Target: (2Fe-2S) ferredoxin domain-containing protein from Bacillota.

Target sequence: MKIAICTGSKCTFYGSSHIIESLEDLQESMQTMEGIRDDFVLEIELLPCEGHCKGDEKVAPLVYVDGEAVPMATGPMIMERVLNEAMRID

Starting antibody Fv, numbered sequentially along each chain: VH: QVQLVQSGAEVKKPGASVKVSCKASGYTSTSQVIHWVRQAPGQGLEWMGWIMFHNGLTNFAQIFQGRVTLTRDTSISTAYMDLNRLKSDDTAVYYCARPLQEYVGSTRIPEAVWGAGTTVTVSS VL: DIQMTQSPSSLSASVGDRVTITCQASQDIGTSVNWYQQQPGKAPKLLIYDTSKLVTGVPSRFSGSGSGTDFTFTISSLQPEDIGTYYCQQIYKGETFGGGTKLEIK

Modelled complex:
Amino acid sequence: MKIAICTGSKCTFYGSSHIIESLEDLQESMQTMEGIRDDFVLEIELLPCEGHCKGDEKVAPLVYVDGEAVPMATGPMIMERVLNEAMRID
Amino acid sequence: QVQLVQSGAEVKKPGASVKVSCKASGYTSTSQVIHWVRQAPGQGLEWMGWIMFHNGLTNFAQIFQGRVTLTRDTSISTAYMDLNRLKSDDTAVYYCARPLQEYVGSTRIPEAVWGAGTTVTVSS
Amino acid sequence: DIQMTQSPSSLSASVGDRVTITCQASQDIGTSVNWYQQQPGKAPKLLIYDTSKLVTGVPSRFSGSGSGTDFTFTISSLQPEDIGTYYCQQIYKGETFGGGTKLEIK
Repeated sequence: MKIAICTGSKCTFYGSSHIIESLEDLQESMQTMEGIRDDFVLEIELLPCEGHCKGDEKVAPLVYVDGEAVPMATGPMIMERVLNEAMRID
Repeated sequence: QVQLVQSGAEVKKPGASVKVSCKASGYTSTSQVIHWVRQAPGQGLEWMGWIMFHNGLTNFAQIFQGRVTLTRDTSISTAYMDLNRLKSDDTAVYYCARPLQEYVGSTRIPEAVWGAGTTVTVSS
Repeated sequence: DIQMTQSPSSLSASVGDRVTITCQASQDIGTSVNWYQQQPGKAPKLLIYDTSKLVTGVPSRFSGSGSGTDFTFTISSLQPEDIGTYYCQQIYKGETFGGGTKLEIK
């Protein structure tokens, strides 16, 4: 699972730094958490701003979950997506 | 309340370096971002860059790349701005600022804080 | 780089006057504009963020509007304590301040 987080000034102003910290803390916590799939890998990538959040405050902060854009992202929102995938039973 | 406390005034010669500190006191979080802005005598505000506290990620204004270094020490809630190869036109008041958005848990709290500034004088 | 052209560079007005300051961005920046007040001898203070949102505790006589490239800051009824220099700031890509508007009271 790959999470890419915009680190442009606008996204940073709207709290991307909190999302980054939350995911890094979650990644560390999952090392000792029960119920995590053996094959689960979380990759966190920090991206420069690509301009996708321009023109509307309702886009920032922008996060991509496996390439899917998630506008107005929050730490809890993205952590839920990660845990749902990490604990998914096929 | 959050306060940003900056180090004292500095007098430097051309070619030297200066390190300005900015300590966050009161409620603080490692997700905070510290901006650096300077103002030459009688002139406007000039953005220098920012640093994210938790991971040390930085962004700089193009004109300062290669001359400015931003660092932090999370154990004492302090950010640092180093400017090297000082010139007389680097004489300015240097401000640190925390932008509007701060988090307490998952709740966004709008708060903007500026330090009082650090005067750096560069003279031959 | 995104340039912010601020007008006027200085302004003199009487208590009670409506004051208008403008900024023009060199490209479309949506609503990514902040406004600051700097009183003499003091650090800048954020008044307005995201073009029109008033910071908590800032008097309601201050307002902002605009989008894209053209932005306006307004003081509806000038007070003696409003003396100082006002700056716009873009945060769309990097950060850029306008040149400032020095406001004097007659």

All structures and binding effects described here are model predictions, and none has been measured experimentally.

## Mutant 1

Heavy S31->Y, light G30->K and light Y92->R together make predicted binding much weaker than in the starting design, which is kept. In that design, heavy S31 (CDR-H1) lies against target H18 and E21 and hydrogen-bonds through its backbone to S17 and E21, while light G30 grazes target G55 and light Y92 rests on target K54. Tyrosine may be too large so near the target helix, and the new positive charges may be repelled by K54. The mutant has no reliable pose in which to check either idea.

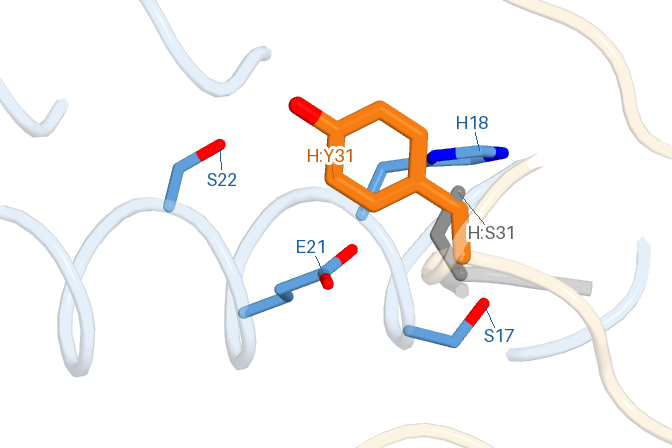
Heavy S31->Y near target S17, H18 and E21, with the old side chain in gray, the new one in orange and target residues in blue. Throughout, dashed lines are the polar contacts of just the one model drawn; the discussion ignores those that don't recur across predictions.

## Mutant 2

With heavy F53->P, V104->I and A112->K, predicted binding is essentially unchanged, so the starting design stays. None of the original residues contacts the target consistently, and among the replacements only K112 (CDR-H3) brushes target F13. Some packing is lost elsewhere, including that of heavy P99 on F13, with no evident net cost.

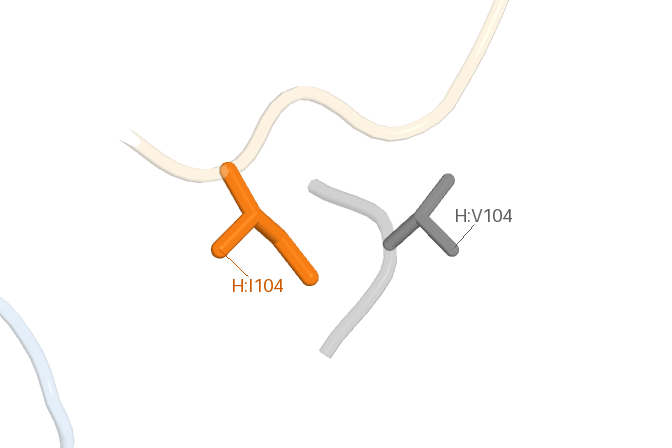
Heavy V104->I, with the old binder superposed on the new pose and no target residue close enough to draw.

## Mutant 3

The combination of heavy S31->G, heavy P110->I and light E95->D improves predicted binding and becomes the best design so far. Heavy G31 gives up the packing of serine but retains the backbone hydrogen bonds to target S17 and E21. In CDR-H3, where P110 made no lasting contact, isoleucine packs on target F13 and Y14. Light position 95 remains at the fringe of target S9. Hydrophobic cover for the aromatic rings plausibly outweighs the hydrogen bonds lost at heavy T30 and W50, although no substitution is tested alone.

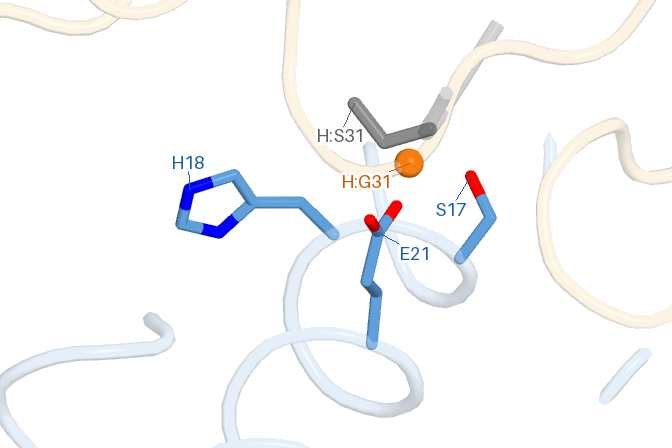
Heavy S31->G beside target S17, H18 and E21.

## Mutant 4

Light D50->Q with light I91->R ranks far worse than the best design so far and is discarded. Both original residues engage target K10: D50 (CDR-L2) forms a salt bridge, and I91 (CDR-L3) makes a backbone hydrogen bond while packing on S9, K10 and F13. The mutant cannot be placed with confidence. Removing the lysine's counter-charge while adding a positive charge beside it is a likely cause.

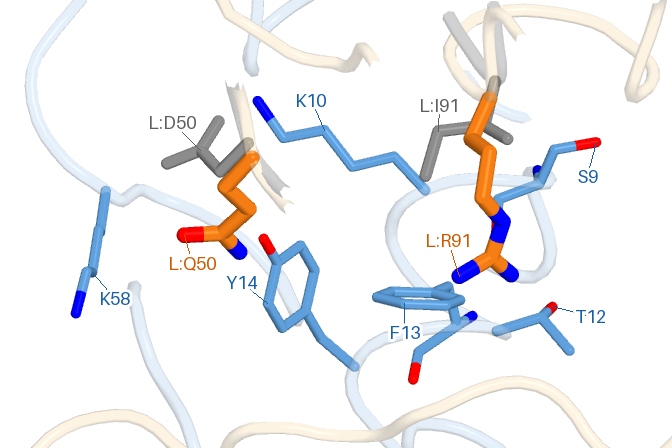
Light I91->R and D50->Q near target S9, K10, F13 and Y14, with the mutant superposed on the earlier design's pose.

## Mutant 5

Predicted affinity is lower with heavy Q32->K, heavy L57->M and light I91->W, and the set is not retained. Heavy K32 loses the marginal contact that glutamine had with target E21, whereas heavy M57 packs more fully on target L46. Light W91 still lies against target S9, K10 and F13, but the backbone hydrogen bond to K10 disappears. The large ring may push the backbones apart, a loss that a new hydrogen bond from heavy N55 to target E24 apparently does not offset.

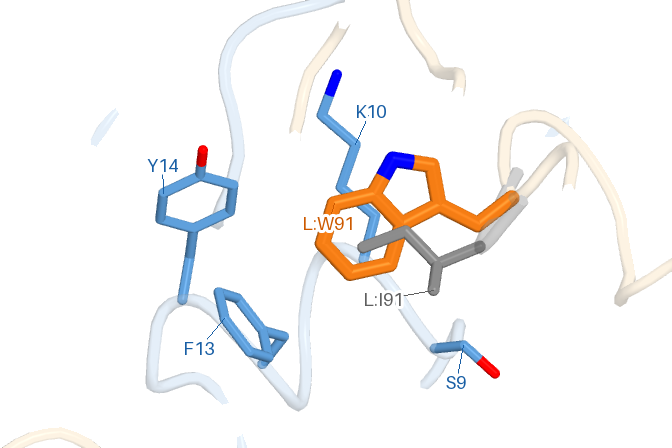
Light I91->W with target S9, K10, F13 and Y14.

## Mutant 6

Heavy G31->K and light D28->W are predicted to destabilize the complex severely, and neither is kept. No dependable pose emerges. Tryptophan cannot reproduce the salt bridge from light D28 (CDR-L1) to target K54, and lysine adds bulk where the heavy backbone meets target S17 and E21. Together with mutant 1, this suggests little room at heavy position 31, though both mutants carry other substitutions.

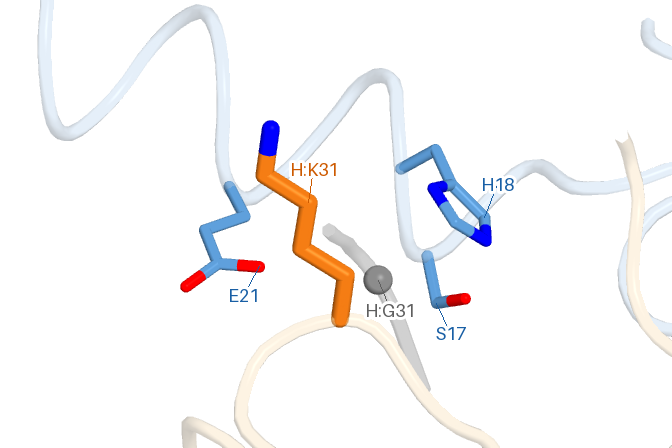
Heavy G31->K next to target S17, H18 and E21.

## Mutant 7

Substituting heavy Y103->W and light N34->H leaves predicted binding about the same, and the best design so far stands. Heavy Y103 (CDR-H3) packs on target H18, but tryptophan finds no steady partner. Light H34 packs on target F13, which asparagine only skimmed, while light I91 loses its own contact with that ring. The gains, which include a hydrogen bond from light T31 to target K10, appear to balance the losses.

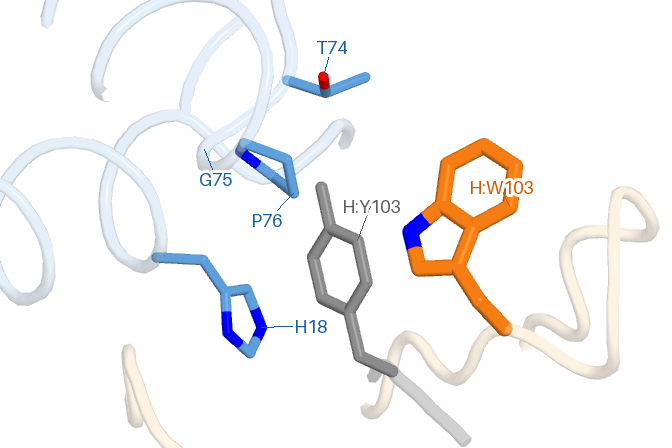
Heavy Y103->W near target H18, T74, G75 and P76.

## Mutant 8

Heavy H54->K, heavy Y103->K and light G30->L sharply reduce predicted binding and are dropped. Heavy H54 (CDR-H2) ordinarily packs on target I20 and E21 and hydrogen-bonds to E24, heavy Y103 lies on target H18, and light G30 sits at the edge of target K54 and G55. Lysine might seem suited to the glutamates, but it lacks the flat packing surface of either ring, and leucine may crowd the light-chain loop. Without a trustworthy pose, these explanations remain tentative.

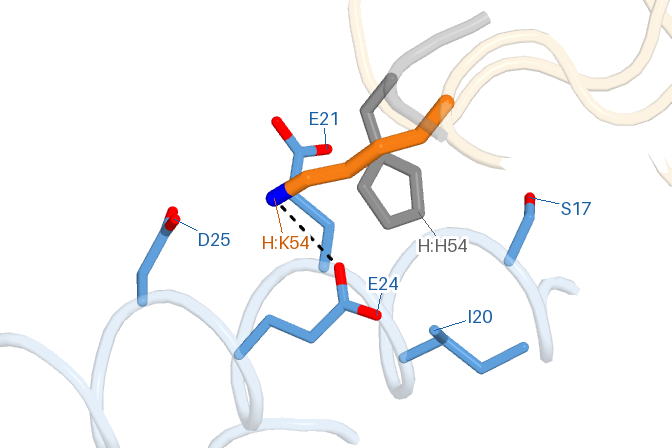
Heavy H54->K beside target I20, E21, E24 and D25.

## Mutant 9

Light S52->D and K53->I give stronger predicted binding, and both are carried forward. Neither CDR-L2 residue has a persistent contact beforehand, and each replacement only just reaches target K58. Adding an acid and removing a lysine should make this loop more attractive to K58. Packing also appears between light D50 and target Y14, and between heavy W50 and target T12, so part of the benefit may be indirect.

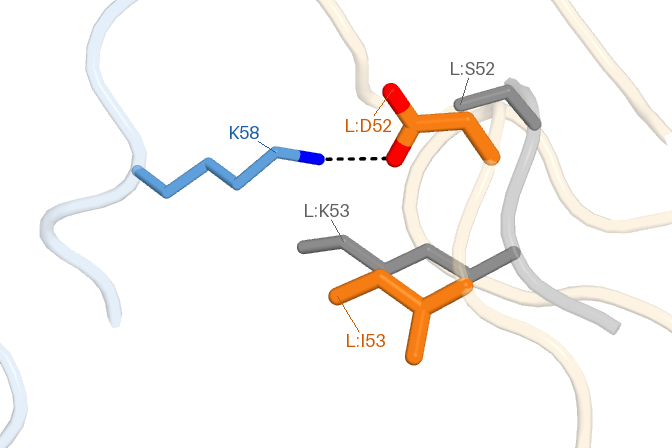
Light K53->I and S52->D with target K58.

## Mutant 10

The mutant with heavy T30->R and R108->F ranks worse, so mutant 9 remains the best design so far. R30 (CDR-H1) keeps the packing of threonine on target E21 and adds a backbone hydrogen bond to it, along with salt bridges to E21 and D25. F108 (CDR-H3) loses the glancing contacts of arginine with target Y14, A60, P61 and M72. These contacts do not readily explain the decline, although exposed salt bridges often contribute little because water competes for the charges.

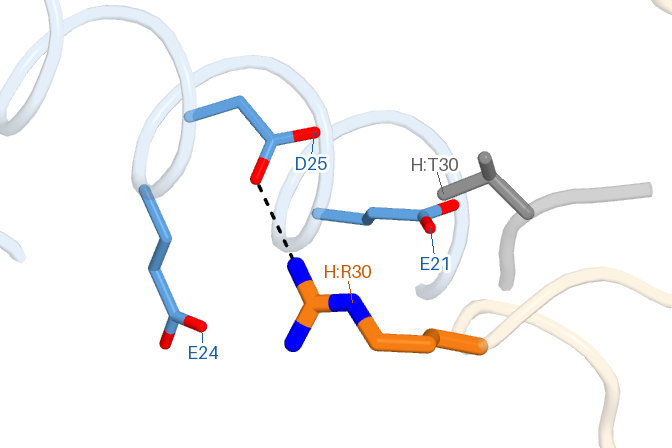
Heavy T30->R near target E21, E24 and D25, with the old binder superposed on the new pose.

## Mutant 11

With light I91->A and G94->N, both in CDR-L3, predicted affinity is much lower, and the pair is rejected. A91 preserves the backbone hydrogen bond to target K10 but is too short to pack on K10 and F13. N94 loses the backbone hydrogen bond that glycine made to target S9, although heavy W50 and light D95 now bond to that serine. Alongside mutants 4 and 5, this suggests that light position 91 needs hydrophobic packing and the backbone bond together.

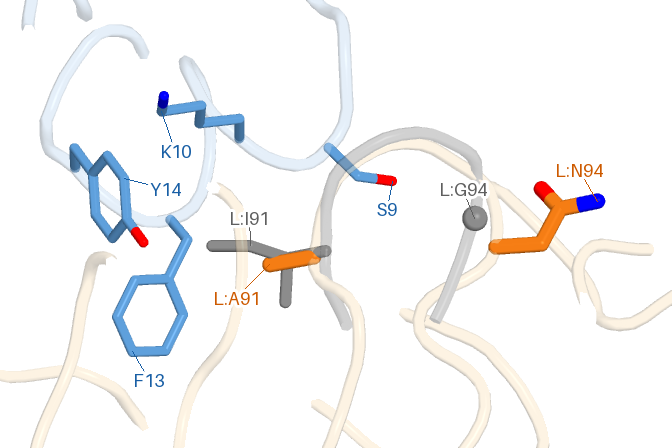
Light I91->A and G94->N with target S9, K10, F13 and Y14.

## Mutant 12

Heavy V33->S, heavy I110->T and light Y92->R weaken predicted binding greatly and are not adopted. The binding mode becomes uncertain. Heavy V33 packs on target T12 and heavy I110 on target F13 and Y14, so smaller, polar replacements probably give up useful hydrophobic contact. Light R92, also present in mutant 1, again puts a positive charge where tyrosine rested on target K54.

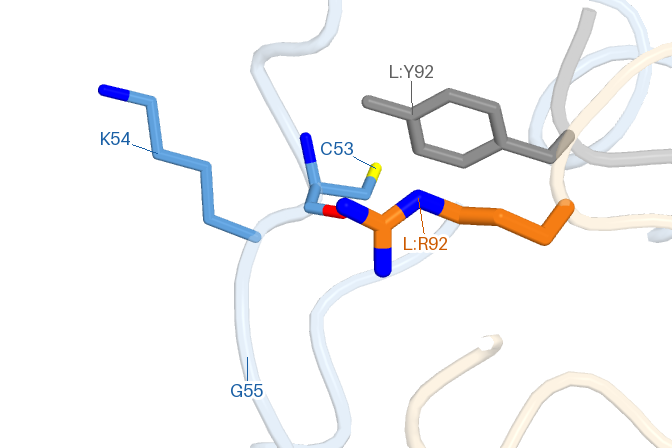
Light Y92->R near target C53, K54 and G55.

## Mutant 13

Heavy T107->E and A112->M are predicted to stabilize the complex, giving a new best design so far. Position 107 of CDR-H3 stays out of regular contact with the target. Methionine at 112 packs on target F13, which alanine did not reach and the lysine of mutant 2 only brushed. A long, flexible, nonpolar side chain suits that ring and is the likelier source of the gain, though E107 may also contribute.

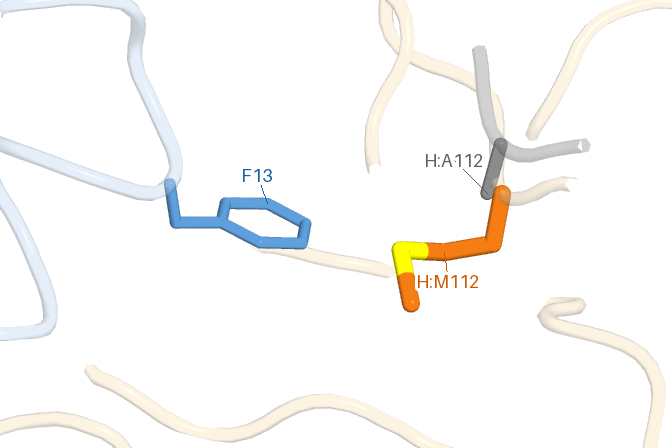
Heavy A112->M beside target F13.

## Mutant 14

Predicted binding is improved by heavy R108->L, heavy I109->K and light K93->G, and all are carried forward. Heavy L108 maintains packing on target Y14 but loses the hydrogen bond from arginine to the backbone of target A60. Heavy position 109 has no stable contact before or after, and light G93 trades packing on target E50 for a faint touch of S9 and E50. The benefit may come from adjustments elsewhere: light L46 now packs on target F13, light T31 hydrogen-bonds to target K10, and heavy T30 shifts its hydrogen bond from target H18 to E21.

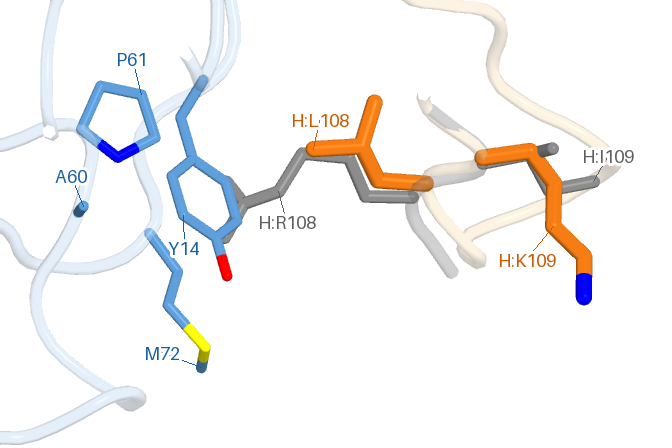
Heavy R108->L and I109->K with target Y14, A60, P61 and M72.

## Mutant 15

Heavy E111->P with light T51->A has no clear effect on predicted affinity and is not kept. Neither position engages the target consistently in either form. Elsewhere, heavy W50 gains packing on target T12 and light T31 hydrogen-bonds to target K58, while heavy Y103 leaves target T74, changes that seem to cancel.

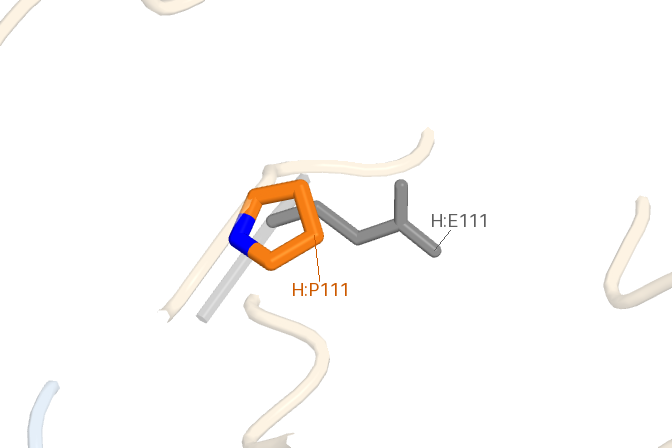
Heavy E111->P, with no target residue close enough to draw.

## Final design and target preferences

Mutant 14 is the best overall, with a confidently modelled interface and far stronger predicted binding than the starting design. It carries heavy S31->G, T107->E, R108->L, I109->K, P110->I and A112->M, and light S52->D, K53->I, K93->G and E95->D.

Final sequence: VH: QVQLVQSGAEVKKPGASVKVSCKASGYTSTGQVIHWVRQAPGQGLEWMGWIMFHNGLTNFAQIFQGRVTLTRDTSISTAYMDLNRLKSDDTAVYYCARPLQEYVGSELKIEMVWGAGTTVTVSS VL: DIQMTQSPSSLSASVGDRVTITCQASQDIGTSVNWYQQQPGKAPKLLIYDTDILVTGVPSRFSGSGSGTDFTFTISSLQPEDIGTYYCQQIYGGDTFGGGTKLEIK

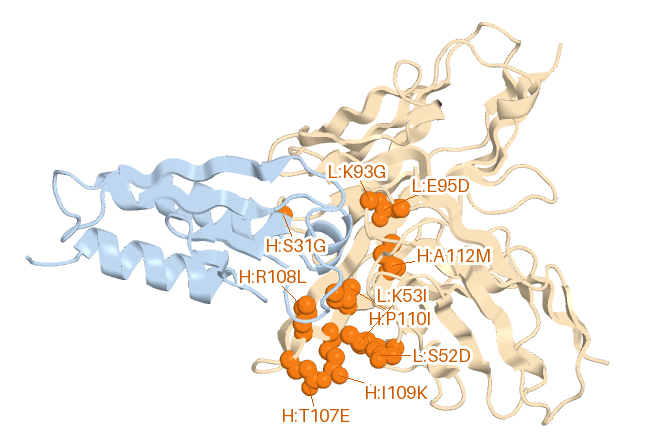
The whole final complex, with the target in pale blue, the binder in pale orange and side chains that differ from the start as orange spheres.

Because every mutant combines substitutions, preferences at single positions are inferred. The predictions chiefly favor hydrophobic cover for target F13 and Y14, supplied by heavy P99, L108, I110 and M112 and light L46, Y49 and I91. Around target K10, they favor an acid at light 50, hydroxyl side chains at light 31 and 32, and a medium-sized aliphatic residue at light 91 that preserves the backbone hydrogen bond. Glycine at light 94 suits the close approach to target S9.

Along the helix bearing target S17, I20, E21 and E24, the predictions favor a small residue at heavy 31, hydrogen bonding from heavy T30 and H54, and nonpolar packing from heavy M52, with heavy V33 on nearby T12. They disfavor bulk at heavy 31 or light 30, polar replacements at heavy 33 and 110, and added positive charge near target K10 or K54. Extra salt bridges to the helix do not by themselves ensure higher predicted affinity.